Student: A loop glutamate sits beside a patch of phenylalanines on our target, ADP-ribosyl-(dinitrogen reductase) hydrolase from Pseudomonadota.

The target sequence is: MALVISTKIMAKLKDKHCVTKTEVLQCFSNINGEFLIDSREEHQTDPPSQWFIAETDQGRKLKVVFVFKDGDFFLKTAYPANSTEISIYKNKAQ

The starting 63-residue minibinder is: QDYYFYAGKNGDEYELKLDRKVMARLMLYPIVSKYFPDASPKEKRRIREAGFNELKRLGIVKD

Folding the sequences together gives this model.
């Protein structure tokens, strides 16, 4: 089992979101809640995208989006969560 | 950085290995979702905590 990040996604994390792979690993290590399925029409995939919000070790709150396939986590994106996303996650997943 | 060290195959992907304890905790998510789909988030957390403690008691996961 691994966290898989494509070179394209790695570049997006760095250039667009200023998020490191280490911060993403920390979020997976620090999760305190459920994975939620992204049920939006434009994101219906097989397997479906899932997401959660967790803190890095430095306290940065990130939204992490991934697909779980064949025993591996495939990262789709990660970025700083806004207050609305944090509230939704608390209400639905914690 | 204690839980990854792998470059991507053909330069297209990076495979990052998670710490064994982290891997065990994460694998409990799909298991609990499959067998307890209607449990609340708090109930699922309790089930996962109990499952992880049992893995430690059996020596499958080191403390």
């Amino acid at each position: 089992m691994a966290l898989v990040i494509s070179t394209k996604i790695m570049a997006k994390l760095k250039d667009k979101h200023c998020v490191t792979k280490t911060e993403v690993l920390q979020c997976f290590s620090n999760i305190n809640g459920e994975f939620l399925i992204d049920s939006r029409e434009e994101h219906q995939t097989d397997p479906p995208s899932q997401w959660f919000i967790a803190e890095t070790d430095q306290g940065r709150k990130l939204k992490v989006v991934f697909v779980f396939k064949d025993g591996d986590f495939f990262l789709k994106t990660a970025y700083p969560a806004n207050s609305t996303e944090i509230s939704i996650y608390k209400n639905k997943a914690q | 950085q204690d839980y990854y060290f792998y470059a991507g195959k053909n330069g297209d992907e990076y495979e990052l290995k998670l710490d064994r304890k982290v891997m065990a905790r994460l694998m409990l998510y799909p298991i609990v979702s499959k067998y307890f789909p209607d449990a609340s988030p708090k109930e699922k957390r309790r089930i996962r905590e109990a499952g992880f403690n049992e893995l430690k008691r059996l020596g499958i996961v080191k403390d």

How do they meet?

Tutor: That glutamate, target E34, forms a salt bridge with binder R48. The binder's second strand pairs with the target's N-terminal strand, and its first helix covers the phenylalanines. Every structure and binding effect here comes from computation, not experiment. Each design makes substitutions in the template, the best binder so far.

Student: What do Y3F, Y4Q and D12G do together?

Tutor: Predicted affinity is about the same, so the template stays. The ring at binder position 3 moves from target L25 to K21, and position 4 has no lasting contact either way. Glycine preserves the hydrogen bond to target T7, which needs only backbone atoms.

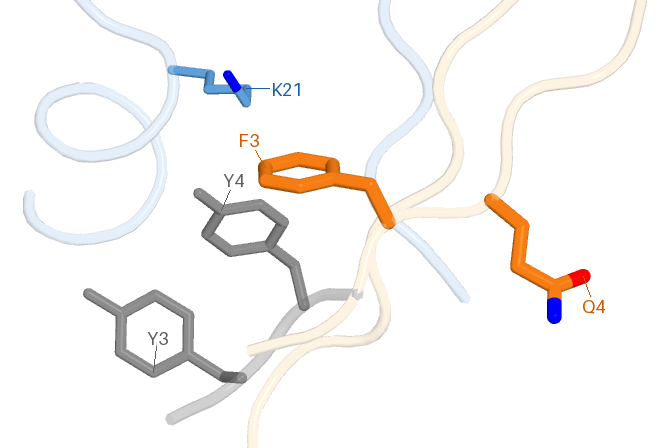
Y3F and Y4Q with target K21, the old binder overlaid on the new pose; old side chains are gray, new ones orange and target residues blue. Each close-up shows one of several predicted models, with close polar atoms joined by dashes; the discussion ignores those that don't recur across predictions.

Student: What about E13Y with L16G?

Tutor: Computed binding goes down. Tyrosine loses the glutamate's contacts with target V4 and S6. Leucine lies against target L3, K21 and L25, whereas glycine only grazes L25. The pose shifts and the backbone bonds between the strands disappear, perhaps because flexible glycine supports a strand poorly, though either substitution could contribute.

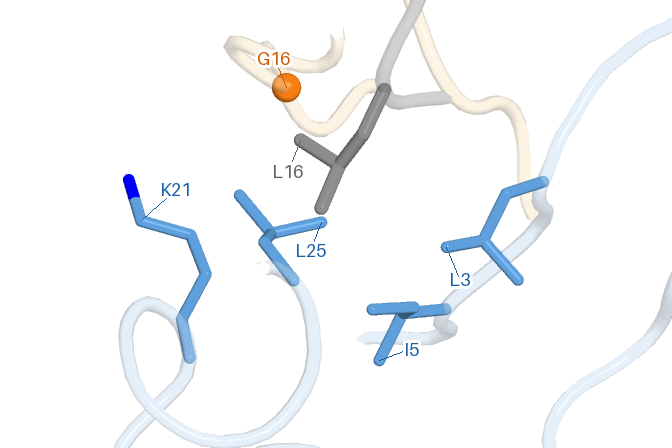
L16G with target L3, I5, K21 and L25.

Student: And E15D with R48A?

Tutor: Predicted affinity is much lower. Alanine cannot form the salt bridge with target E34, and the binder sits differently, with position 15 brushing target S29 instead of the N-terminal strand. The bridge may help set the pose, but its role is not isolated here.

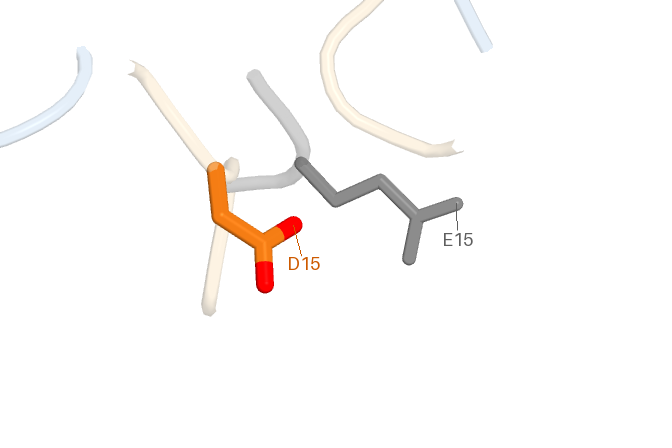
E15D, with the old binder overlaid on the new pose.

Student: How do Y3L and L16I fare?

Tutor: They are predicted to boost binding, and this becomes the template. Binder position 3 still touches target L25. Isoleucine keeps the backbone bond to target L3 and the contacts with K21 and L25, while its side chain trades target L3 for I5. Beta-branched residues suit strands, which may help, although the gain belongs to the pair.

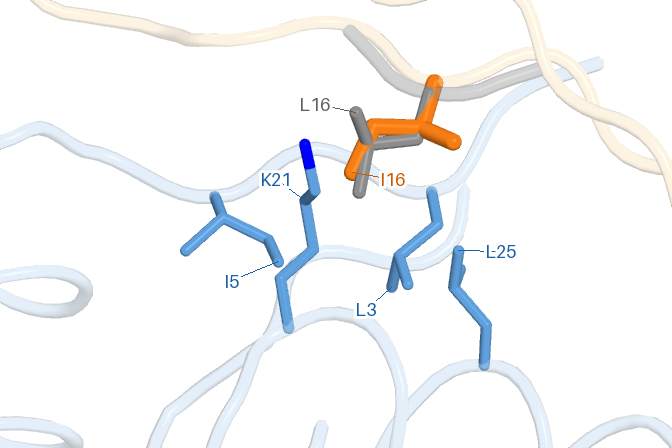
L16I among target L3, I5, K21 and L25.

Student: What happens with E15V and P30D?

Tutor: Predicted affinity decreases. Valine firms up a faint contact with target V4, but aspartate takes proline's place against target F68. Putting a charge against that aromatic ring is a plausible cost.

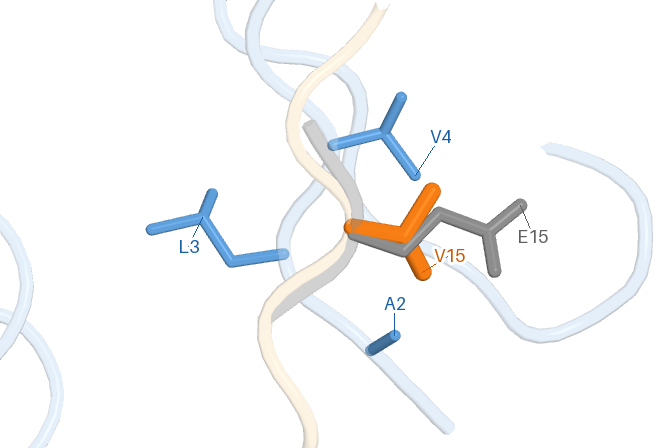
E15V beside target A2, L3 and V4.

Student: And P30L alone?

Tutor: Computed binding goes up, and the template takes on L30. Where proline touches target F68, leucine reaches both F35 and F68. A larger hydrophobic side chain probably fills this aromatic patch better, a reading that also fits the aspartate result.

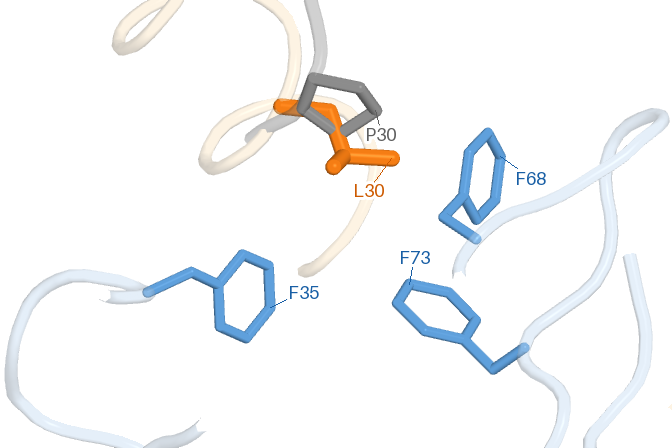
P30L with target F35, F68 and F73.

Student: What comes of Y4D with E15M?

Tutor: The pair is predicted to diminish binding. Methionine meets target V4 and removes a negative charge near target D72, which looks helpful. However, binder Y4 rests against target L25 in this template, and aspartate gives that up, as does neighboring binder L3. The lost hydrophobic cover may outweigh any relief.

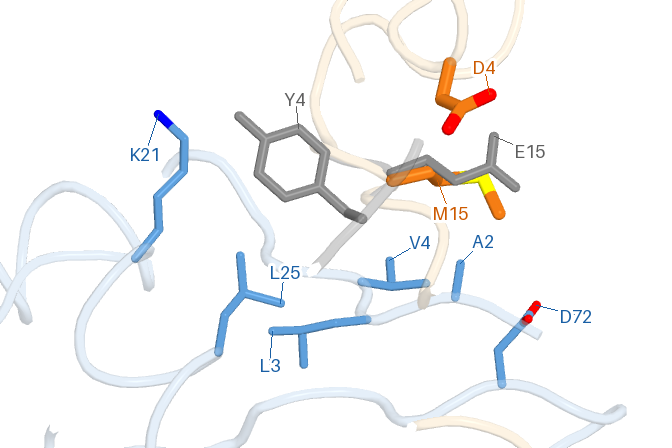
E15M and Y4D with target A2, L3, V4, K21, L25 and D72.

Student: What does D12E do?

Tutor: Predicted affinity decreases sharply. Both residues make the same backbone bond to target T7. Elsewhere, binder Y4 leaves target L25 and binder L18 loses its backbone bond to target M1, while contacts with target F73 appear. The local contacts do not explain so large an effect.

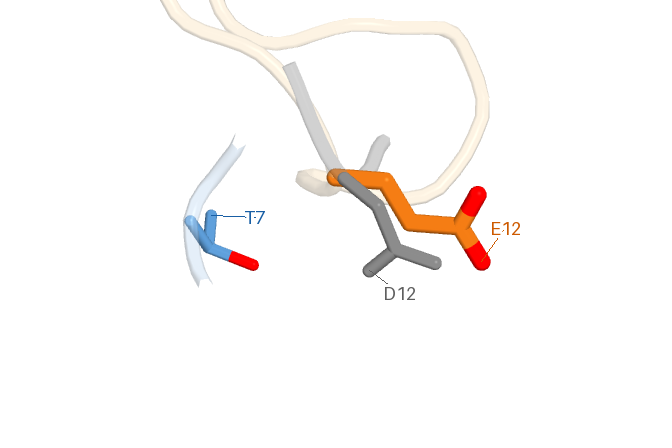
D12E beside target T7.

Student: How about A7S?

Tutor: Computed binding goes down. Alanine just brushes target K21, and serine finds no steady partner. So small a contact change leaves the cause unclear.

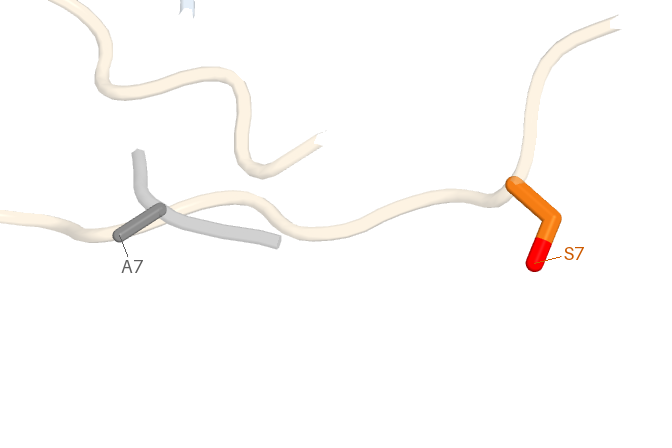
A7S, with the old binder superimposed on the new pose.

Student: And A7E, M23Q and Y29I together?

Tutor: Predicted affinity is higher, and all three enter the template. Glutamate turns the glancing contact with target K21 into a salt bridge. Glutamine touches target M1, as methionine does. Isoleucine retains target I31 and F35, but gives up tyrosine's contact with G33 and its hydrogen bond to the I31 backbone. The new charge pair is an appealing explanation, though this design cannot separate the three.

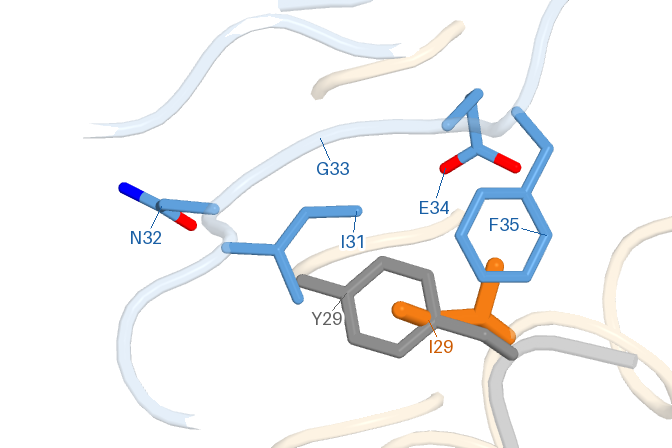
Y29I with target I31, N32, G33, E34 and F35.

Student: What if I29L follows?

Tutor: Computed binding is essentially unchanged, and the template keeps I29. Leucine also lies against target I31 and F35, and adds E34. This loop seems to accept either aliphatic shape.

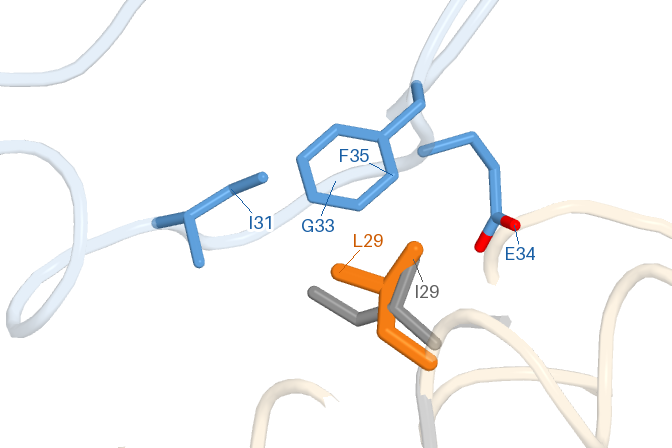
I29L with target I31, G33, E34 and F35.

Student: What is the effect of E7Y?

Tutor: It is predicted to diminish binding. Tyrosine loses the salt bridge to target K21 and makes no lasting contact in return. As a single substitution, it supports the idea that glutamate contributes by pairing with that lysine.

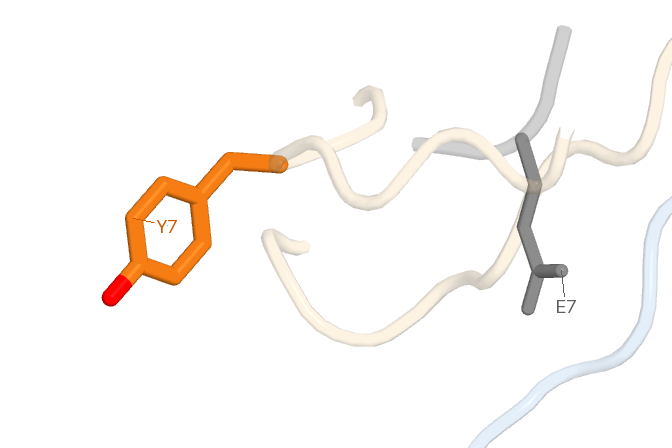
E7Y, with the old binder overlaid on the new pose.

Student: And L3Y in the binder?

Tutor: Predicted affinity is lower. Tyrosine keeps leucine's contacts with target L25 and Q26, reaches S29 and hydrogen-bonds to D57, while binder L26 loses target M1. The contacts offer no clear reason, but a longer reach evidently need not mean a better fit.

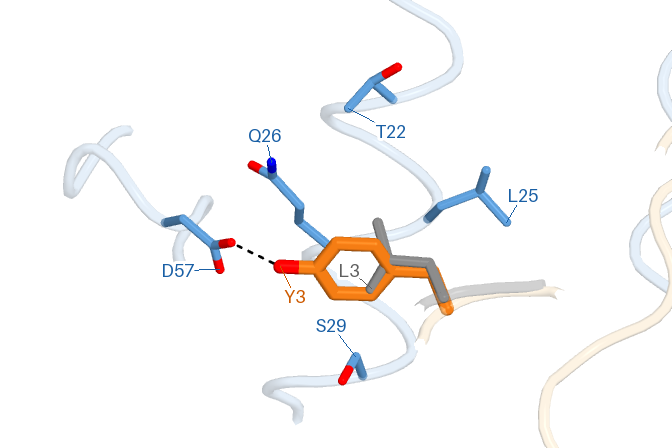
L3Y with target T22, L25, Q26, S29 and D57.

Student: How does D12H with R48N come out?

Tutor: Computed binding goes down. Histidine keeps the backbone bond to target T7 and adds further contact there, but asparagine, short and neutral, loses the bridge to target E34. That loss may dominate, although position 12 is itself sensitive.

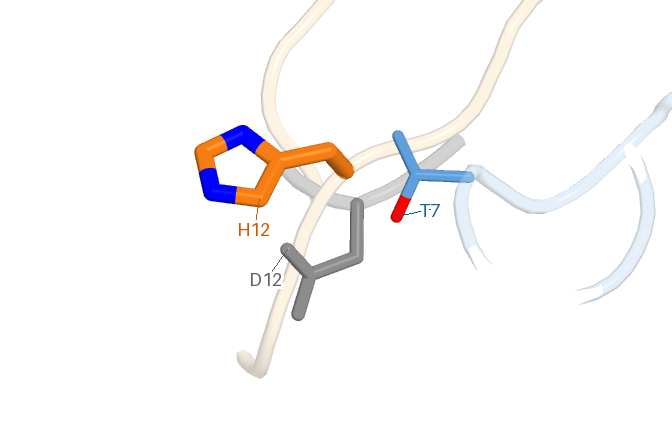
D12H beside target T7.

Student: What about E7Q with R48Q?

Tutor: Predicted affinity is far lower. The salt bridges to target K21 and E34 both vanish: binder Q7 has no steady partner, and Q48 only skims target G33. Polarity without charge apparently cannot replace these pairs.

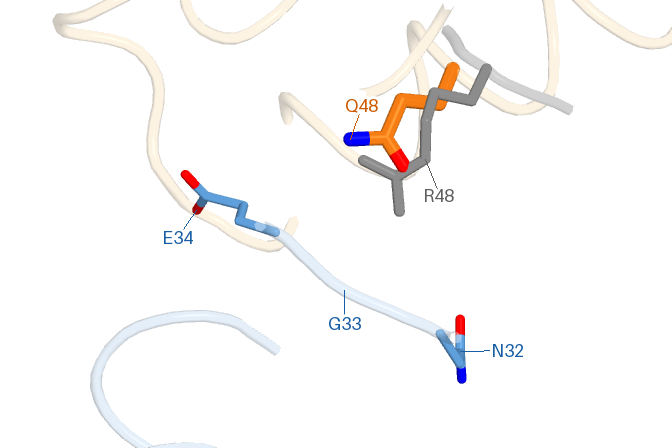
R48Q with target N32, G33 and E34.

Student: And E13S?

Tutor: Predicted affinity decreases. Glutamate lies against target V4, while serine makes only faint contacts from target V4 to T7. Binder Y14 also loses target T7. The glutamate probably serves through the carbon portion of its side chain, which serine is too short to match.

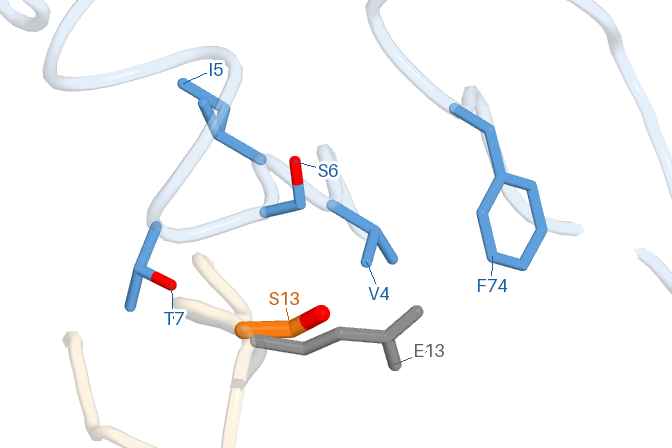
E13S with target V4, I5, S6, T7 and F74.

Student: What does L18F give?

Tutor: Computed binding goes down. Phenylalanine keeps the backbone bond to target M1 and the contact with A2, and also presses against target M1, L3, L25, F28 and F73. Those additions do not account for the result; crowding by the rigid ring is only a guess.

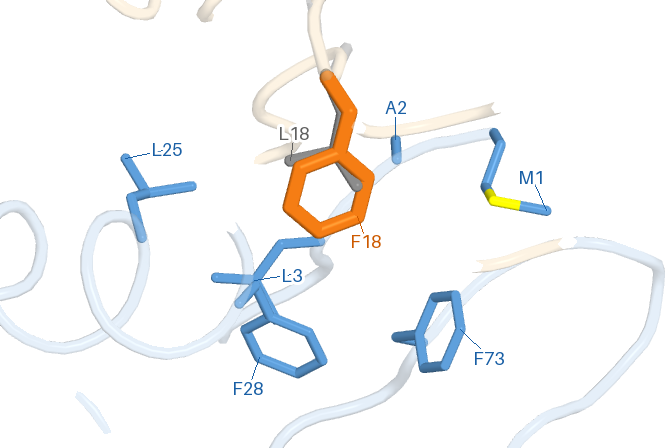
L18F among target M1, A2, L3, L25, F28 and F73.

Student: And L3D with R45K?

Tutor: Together they are predicted to diminish binding. Lysine hydrogen-bonds to target N32, which arginine only grazes. But aspartate abandons leucine's contacts with target L25 and Q26, and binder Y4 leaves target L25 too. A charge is probably poor cover for that hydrophobic spot.

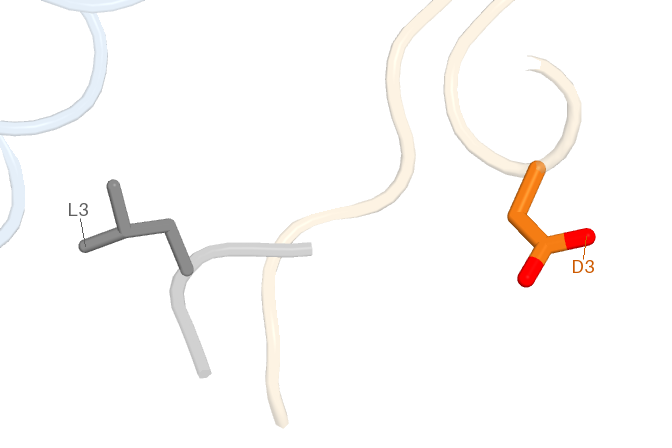
L3D, with the old binder superimposed on the new pose.

Student: Which design is best overall?

Tutor: The template carrying Y3L, A7E, L16I, M23Q, Y29I and P30L, whose predicted affinity is much higher than the starting design's. Its interface is modelled with confidence.

Its sequence is: QDLYFYEGKNGDEYEIKLDRKVQARLMLILIVSKYFPDASPKEKRRIREAGFNELKRLGIVKD

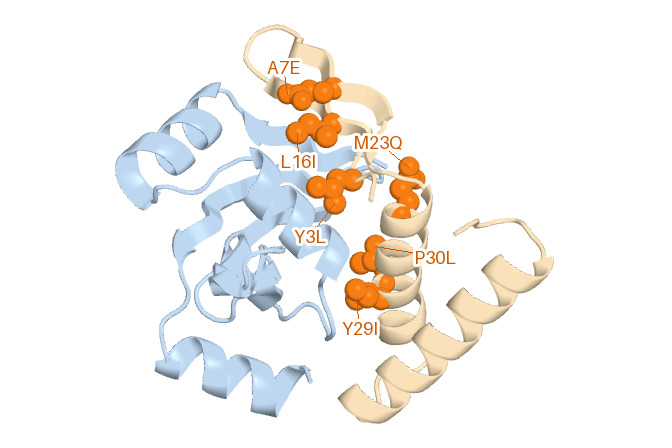
The whole final complex, with the target pale blue, the binder pale orange and side chains that differ from the start as orange spheres.

Student: So what does this target want from a binder?

Tutor: The predictions favor a strand whose positions 12, 14, 16 and 18 make backbone bonds to target T7, I5, L3 and M1, with binder E13 lying against target V4. They favor hydrophobic cover for target L25 from binder L3, Y4 and I16. On the helix, they favor leucines at 26 and 30 against the target's phenylalanines, and isoleucine or leucine at 29. Complementary charges complete the interface: binder E7 for target K21, and binder R48 for target E34.

They disfavor glutamate at binder position 12, serine at 7 or 13, and tyrosine at 3 or 7 or phenylalanine at 18, even where a ring adds contacts. Less certainly, because the substitutions come in pairs, they argue against glycine at 16, a neutral residue at 48, and aspartate at 3, 4 or 30, where the target offers hydrophobic surface.